Designing a nanobody against an antibiotic biosynthesis monooxygenase

This site mixes small alanines and larger nonpolar side chains with charged and polar groups, so a binder must cover greasy surface without leaving buried polar atoms unpaired. The target is an antibiotic biosynthesis monooxygenase from the Terrabacteria group. Every structure and outcome here is computed, and none is measured.

Target sequence: MSEITVVATIHPKPGHADALIREMQANAANVHNEPGCLHYTYHRGIDDPDAIVVIERWASEAALQDHAAAPHMAAFSARAQEHRDAPADVVRYEMVPIDGDPAKSHF

Starting nanobody: DVQLVESGGGLVQAGGSLGLSCAASGTISDFNVMGWYRQAPGKQREMVATSTAFGTAFYADSAKGRFTISRDNAKNTVYLQMNSLKPEDTAVYYCNYRDARESWGGPEYWGQGTQVTVSS

A model of the two together, with the target as the first chain:
């Protein structure tokens, strides 16, 4: 099983972080309905409200590719483009197993 | 760094069929989306069908049930079989390749287009 964790760092234009987050929130249900989506959350910096991170878990590499190709992601990307300075920084991880409380070892 | 060569366009009678083909060359990612867009005179370019490298296909409503996209990854080639063609399918059809490692967009490449004309 090759589950993939993704951390995407988002780069809003100055003054656009609120608008970008609203677009992200409007698309969230579409992403959660993707069969391979195991986790998809948005995070805003406590000390820097322009710091935005998306934390994701996908069932497989194929599921992540399906996500990237989904029509709702294309539509979202078109709406988000005016609010972004640069492409997201996307890094993919595999979760390192921990011998411990299952509720605290997995998200 | 990606070049796309389309083929298969032409003139066909309403109700007929055409097959389009697009071969990609250059620096090909194993995490990509290939597909077909079209643009009719006076209209904006629209998605027709796309396919992931793993074979998942997405279709515009106008294409569902009539068009089939498929891929041969060994040849980096995508195909569009168009059946039951209608005059409103008349357009220039463009092959598209997108590096999909970033799901919010990524490097995109376009072919030069192939004309499909459906006569009544």
């Amino acid at each position: 099983m090759s589950e993939i964790t993704v951390v995407a760092t988002i780069h809003p234009k100055p003054g656009h972080a609120d608008a970008l987050i609203r677009e992200m929130q409007a698309n969230a249900a579409n992403v959660h309905n993707e069969p391979g989506c195991l986790h998809y959350t948005y995070h805003r910096g406590i000390d820097d409200p322009d710091a935005i991170v998306v934390i994701e878990r996908w069932a497989s590499e194929a599921a992540l590719q399906d996500h990237a190709a989904a029509p709702h992601m294309a539509a979202f990307s078109a709406r988000a483009q005016e609010h972004r300075d640069a492409p997201a920084d996307v890094v993919r991880y595999e979760m390192v197993p921990i011998d411990g409380d299952p509720a605290k070892s997995h998200f | 760094d990606v070049q796309l060569v389309e083929s298969g366009g032409g003139l066909v009678q309403a109700g007929g069929s055409l097959g389009l083909s697009c071969a990609a060359s250059g620096t090909i990612s194993d995490f990509n989306v290939m597909g077909w867009y079209r643009q009719a005179p006076g209209k904006q370019r629209e998605m027709v069908a796309t396919s992931t490298a793993f074979g998942t296909a997405f279709y515009a409503d106008s294409a569902k049930g009539r068009f089939t996209i498929s891929r041969d990854n060994a040849k980096n080639t995508v195909y569009l079989q168009m059946n039951s063609l209608k005059p409103e399918d008349t357009a220039v059809y463009y092959c598209n390749y997108r590096d999909a490692r970033e799901s919010w967009g990524g490097p995109e490449y376009w072919g030069q287009g192939t004309q499909v004309t459906v006569s009544s």

Numbering runs sequentially along each chain, without an antibody scheme. Changes are always in the nanobody, and each mutant is built on and compared with the best design so far.

What does A53S/T56S do in CDR2? The backbone of A53 hydrogen-bonds to target Q65, and T56 bonds to and rests against target D66.

Result: The mutant ranks better and is kept. S53 adds a side-chain bond to Q65, a plausible benefit, while S56 retains the bond to D66. Elsewhere, binder T50 and M47 gain contacts, and binder E102 loses its salt bridge to target R84.

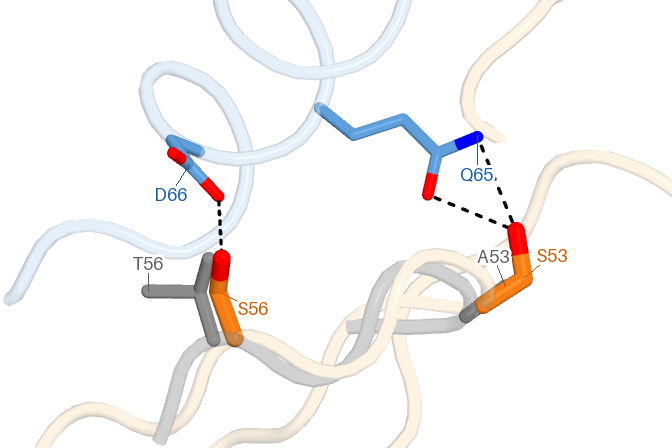
A53S/T56S beside target Q65 and D66, with old side chains gray, new ones orange and target residues blue. Dashes in these pictures mark polar contacts in a single prediction; only those that persist from model to model count as bonds in the text.

How does E102G/G105F fare in CDR3? E102 now only grazes target V90, and G105 grazes target R84 and P87.

Result: Predicted binding improves, and both changes stay. F105 lies against target M73 and S77, while G102 makes little contact. Either the added nonpolar surface or removal of an unpaired charge could help.

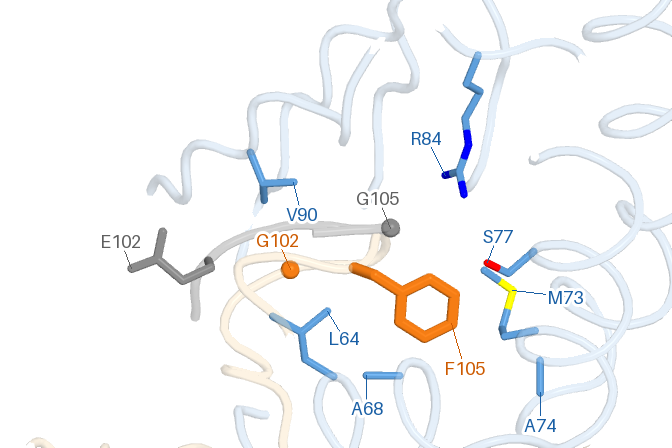
E102G/G105F near target M73, S77 and V90.

What follows from V33K/T50Y? V33 in CDR1 covers target A68 and A69, and T50 in CDR2 hydrogen-bonds to the A69 backbone.

Result: It ranks far worse, with no reliable binding pose. These alanines probably leave little room for a long charged chain or a ring, though either change could be responsible.

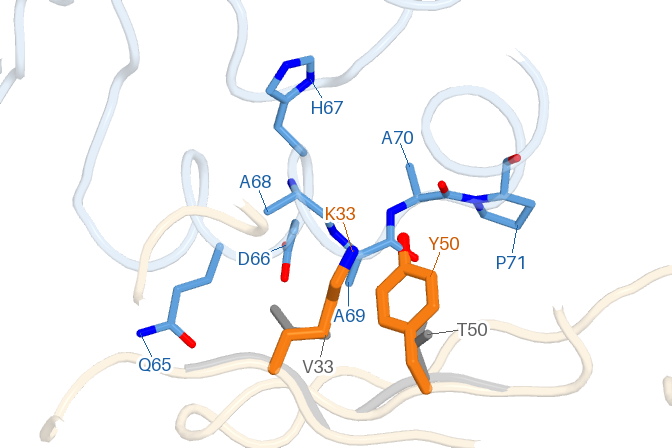
V33K/T50Y laid onto the earlier pose near target A68 and A69.

What about F54I/F58M/S103R? F54 lies along target E61, A62 and Q65, F58 spans D66 and A69 to P71, and S103 hydrogen-bonds to target E56.

Result: The mutant is predicted to bind far worse and cannot be placed with confidence. Losing two rings may weaken the helix contact, or arginine may crowd its surroundings.

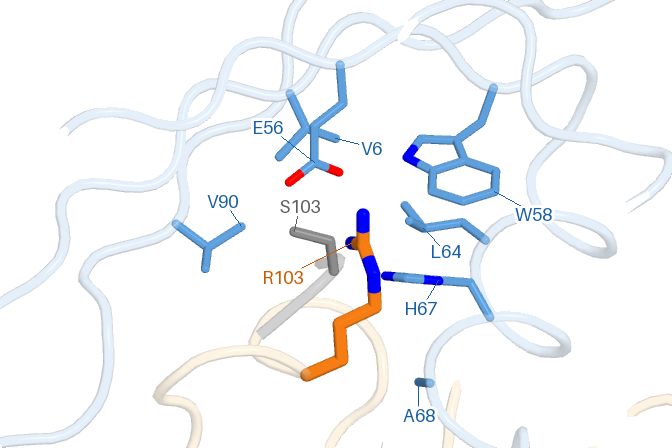
S103R laid onto the earlier pose near target E56, L64 and H67.

How does F31N/T50E/F105K compare? F31 contacts target E61, T50 holds the target's A69 backbone, and F105 covers target M73 and S77.

Result: This mutant ranks far worse, without a dependable pose. Two rings give way to polar groups, and glutamate cannot normally donate a hydrogen bond as threonine can. Any of these might contribute.

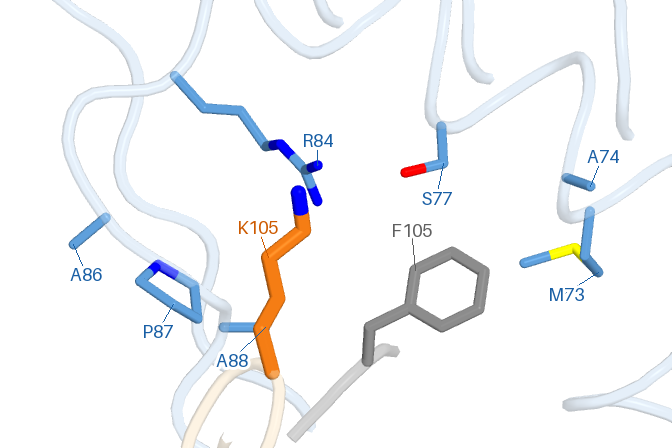
F105K laid onto the earlier pose near target M73 and S77.

What is the effect of F54Y/R98K/P107V? F54 rests on target E61, A62 and Q65. In CDR3, R98 bonds to the target's A68 backbone, and P107 has no steady partner.

Result: It ranks better and becomes the best design so far. Y54 keeps the same neighbors, K98 loses the bond, and V107 just brushes target P87. The contacts do not explain the gain.

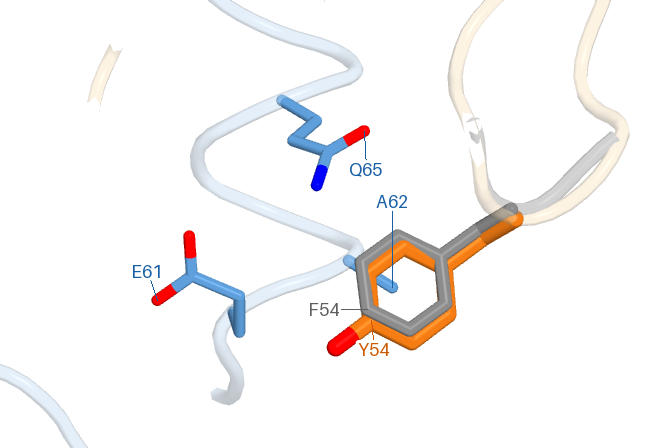
F54Y beside target E61, A62 and Q65.

Where does T52N/W104K lead? T52 in CDR2 sits against target Q65, while W104 in CDR3 only skims target A88 and V90 in this design.

Result: Predicted binding is far worse, and no convincing pose emerges. Asparagine may fit poorly against the helix, or lysine may be ill suited to the nonpolar surroundings.

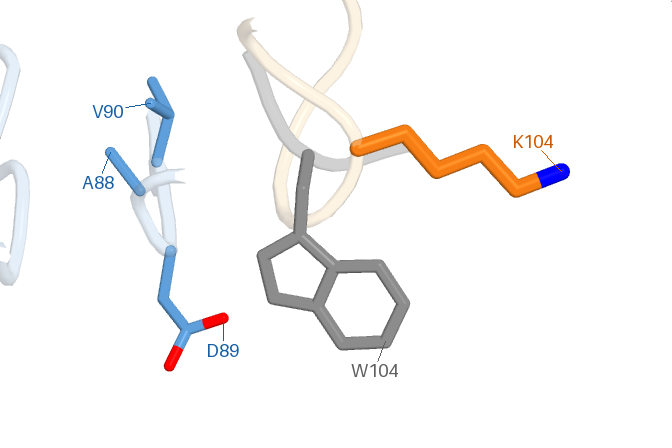
W104K near target A88, D89 and V90.

What happens with A100F/F105G in CDR3? A100 lightly touches target R92, and F105 by now only skims target P87 and A88.

Result: The mutant ranks better and is carried forward. F100 lies against target V90 and R92. Binder W104 now nestles among target A8, I10, V54, F76, A88 and V90, with a backbone-to-backbone bond to A88. The new ring and the restored flexible glycine may together let the loop bury its tryptophan.

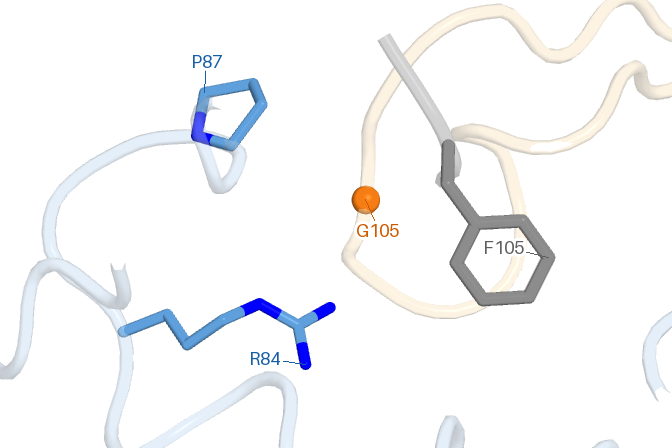
F105G near target R84 and P87, with the old binder laid onto the new pose.

How does F100Y/W104D perform? F100 covers target V90 and R92, and W104 occupies the nonpolar pocket around target I10 and F76.

Result: It is predicted to bind worse, and the pose shifts. Y100 keeps its partners and adds others, but D104 makes no lasting contact and binder F31 loses much of its helix contact. Emptying the pocket is the likelier cause.

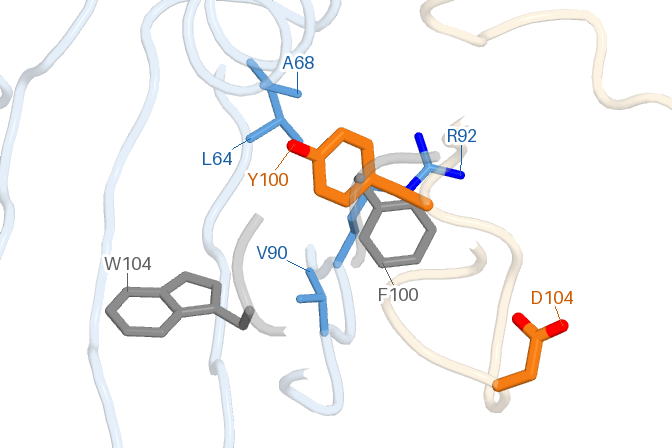
F100Y/W104D near target L64, A68, V90 and R92, with the old binder laid onto the new pose.

What does K98R/F100A/S103T bring? K98 grazes target A68, F100 rests on target V90 and R92, and S103 lightly touches target A68, M73, S77 and R84.

Result: This combination ranks worse. R98 regains the bond to the A68 backbone and T103 leans on A68, but A100 has no steady partner. The lost ring probably outweighs those gains.

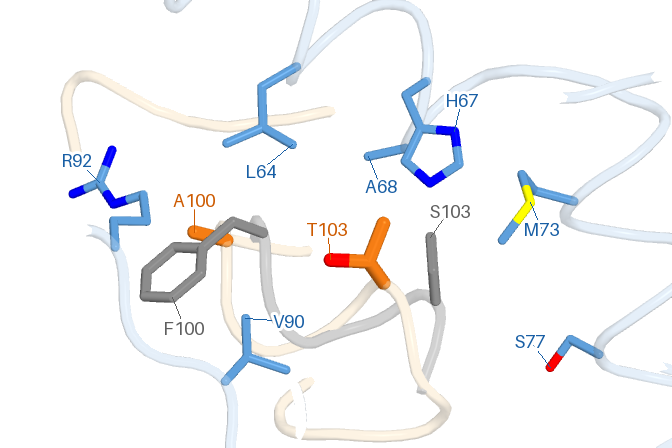
F100A/S103T near target A68, V90 and R92.

Does Y54F/S103T alter the ranking? Y54 lies along target E61, A62 and Q65, and S103 makes only glancing contacts.

Result: It ranks about the same and is not adopted. F54 keeps those neighbors, while T103 meets target A68 and M73 and bonds through its backbone to S77. The tyrosine hydroxyl appears dispensable.

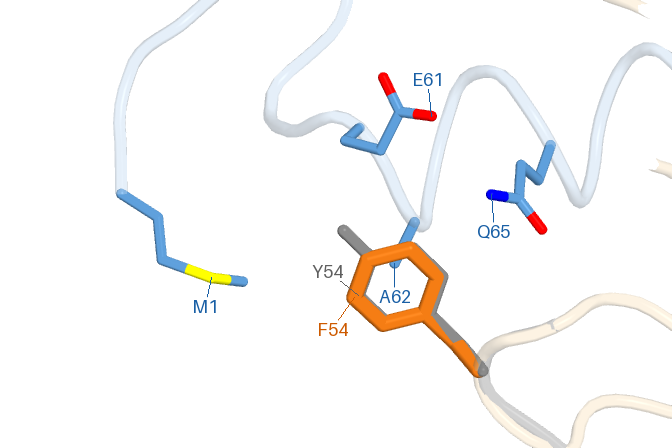
Y54F beside target E61, A62 and Q65.

What comes of D30E/N32S/S103Y? In CDR1, D30 grazes target E61 and Q65, and N32 grazes Q65. S103 remains loosely engaged.

Result: Predicted binding is essentially unchanged, so the best design so far stands. The E30 backbone bonds to Q65 and S32 stays peripheral. Y103 bonds to target E56 and contacts H67, A68 and M73, so extra contacts need not bring a gain.

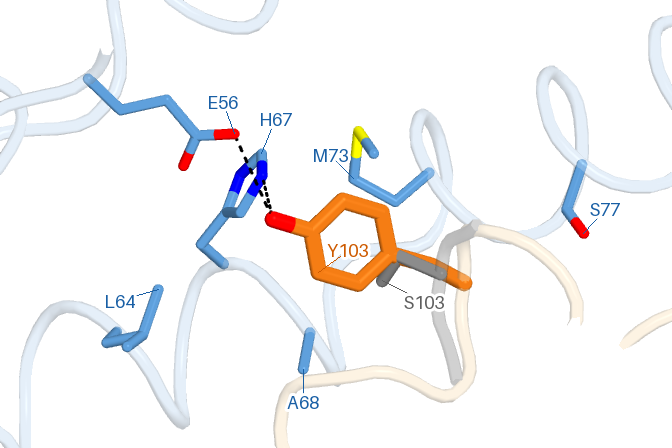
S103Y among target E56, H67, A68 and M73.

How do the acids in N32E/S103D fare? N32 skims target Q65, and S103 skims target A68, M73, S77 and R84.

Result: The ranking holds about level, and neither is kept. E32 remains marginal, while D103 touches M73 and bonds through its backbone to S77. Neither forms a salt bridge, which may be why the charges add little.

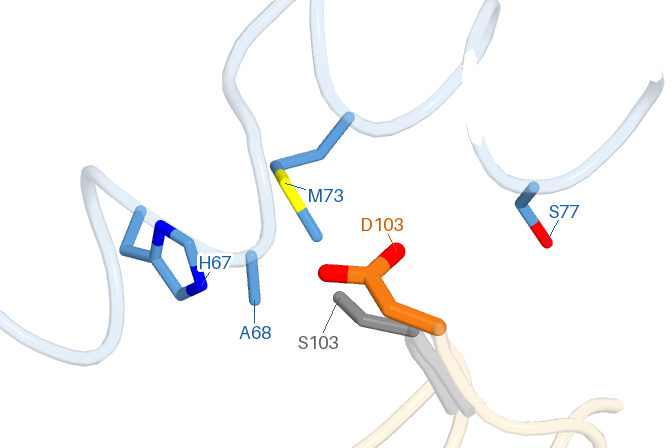
S103D near target M73 and S77.

What does F100L/R101P do to CDR3? F100 contacts target V90 and R92, and R101 also leans on V90.

Result: The mutant ranks worse. L100 meets target Q65 instead, P101 hardly reaches V90, and binder W104 loses target A8 and V90. Removing the ring or stiffening the backbone may unsettle the loop.

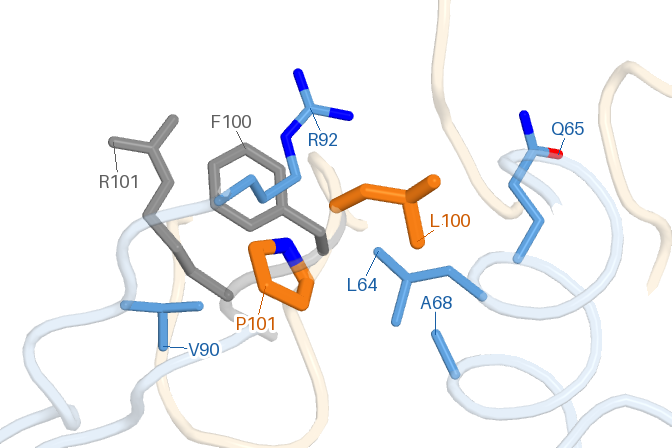
F100L/R101P near target Q65, V90 and R92.

How does T52R/S103G turn out? T52 sits against target Q65, and S103 brushes target A68 and its surroundings.

Result: It is predicted to bind far worse, with no trustworthy pose. Both replacements of T52 accompany this outcome, suggesting a tight fit there, although neither is tested alone and glycine may also loosen CDR3.

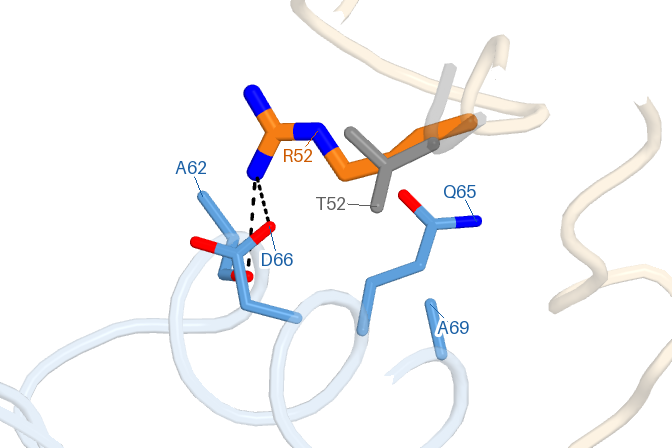
T52R near target A62, Q65, D66 and A69.

What is the outcome of N32Q/Y54R? N32 grazes target Q65, and Y54 covers target E61, A62 and Q65.

Result: It ranks about the same and is set aside. Q32 stays peripheral, while R54 forms a salt bridge with E61 and still lies along A62 and Q65. The charge pair may simply compensate for the ring.

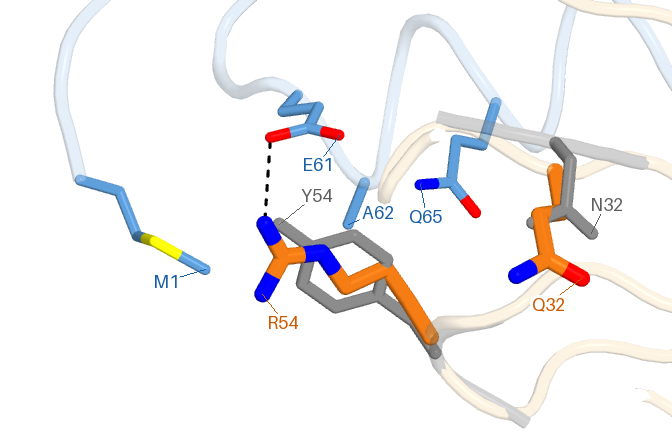
N32Q/Y54R near target E61, A62 and Q65.

What difference does D30K/S56R make? D30 sits near target E61 and Q65, and S56 hydrogen-bonds to target D66.

Result: Predicted binding changes little, and the pair is not retained. K30 remains marginal and R56 forms a salt bridge with D66, while binder Y54 trades its E61 contact for a bond to D66. Water may compete with the new charge pair.

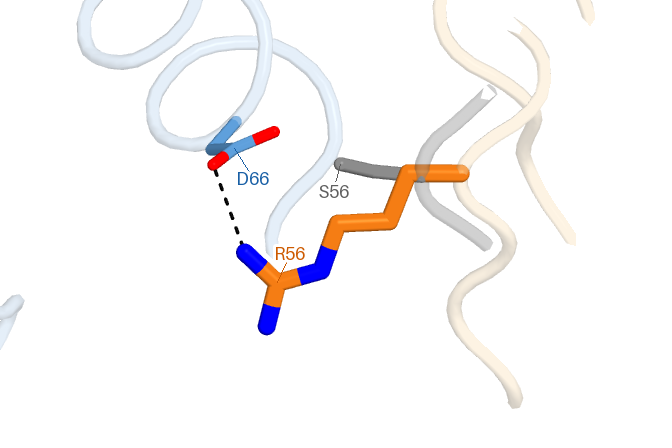
S56R beside target D66.

The best design overall carries A53S/F54Y/T56S/R98K/A100F/E102G/P107V, with position 105 back to glycine. It ranks far better than the start, and its predicted interface is confident.

Final nanobody: DVQLVESGGGLVQAGGSLGLSCAASGTISDFNVMGWYRQAPGKQREMVATSTSYGSAFYADSAKGRFTISRDNAKNTVYLQMNSLKPEDTAVYYCNYKDFRGSWGGVEYWGQGTQVTVSS

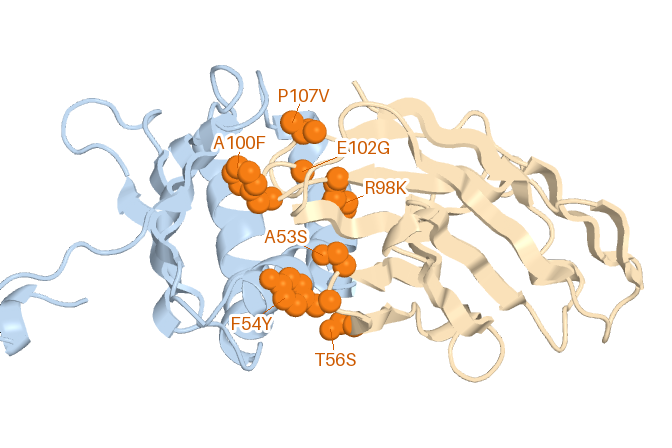
The final complex, with the target pale blue, the binder pale orange and side chains that differ from the start as orange spheres.

The predictions favor a binder that grips two regions. On the target's strands, they favor a large nonpolar side chain, W104, in the pocket around I10, V54 and F76, supported by an aromatic F100 over V90 and R92. Along the target's helical stretch from E61 to P71, they favor compact V33, T50 and T52, small hydrogen-bonding S53 and S56, and the rings of F31 and F58. Position 54 accepts phenylalanine, tyrosine or arginine.

Binder positions 30 and 32 appear tolerant, and 103 accepts threonine, tyrosine or aspartate. Added salt bridges to target E61 or D66 bring no clear predicted gain. The predictions argue against charge at 104, loss of the ring at 100, and larger or charged residues at 33, 50 and 52, though each warning rests on changes made in combination.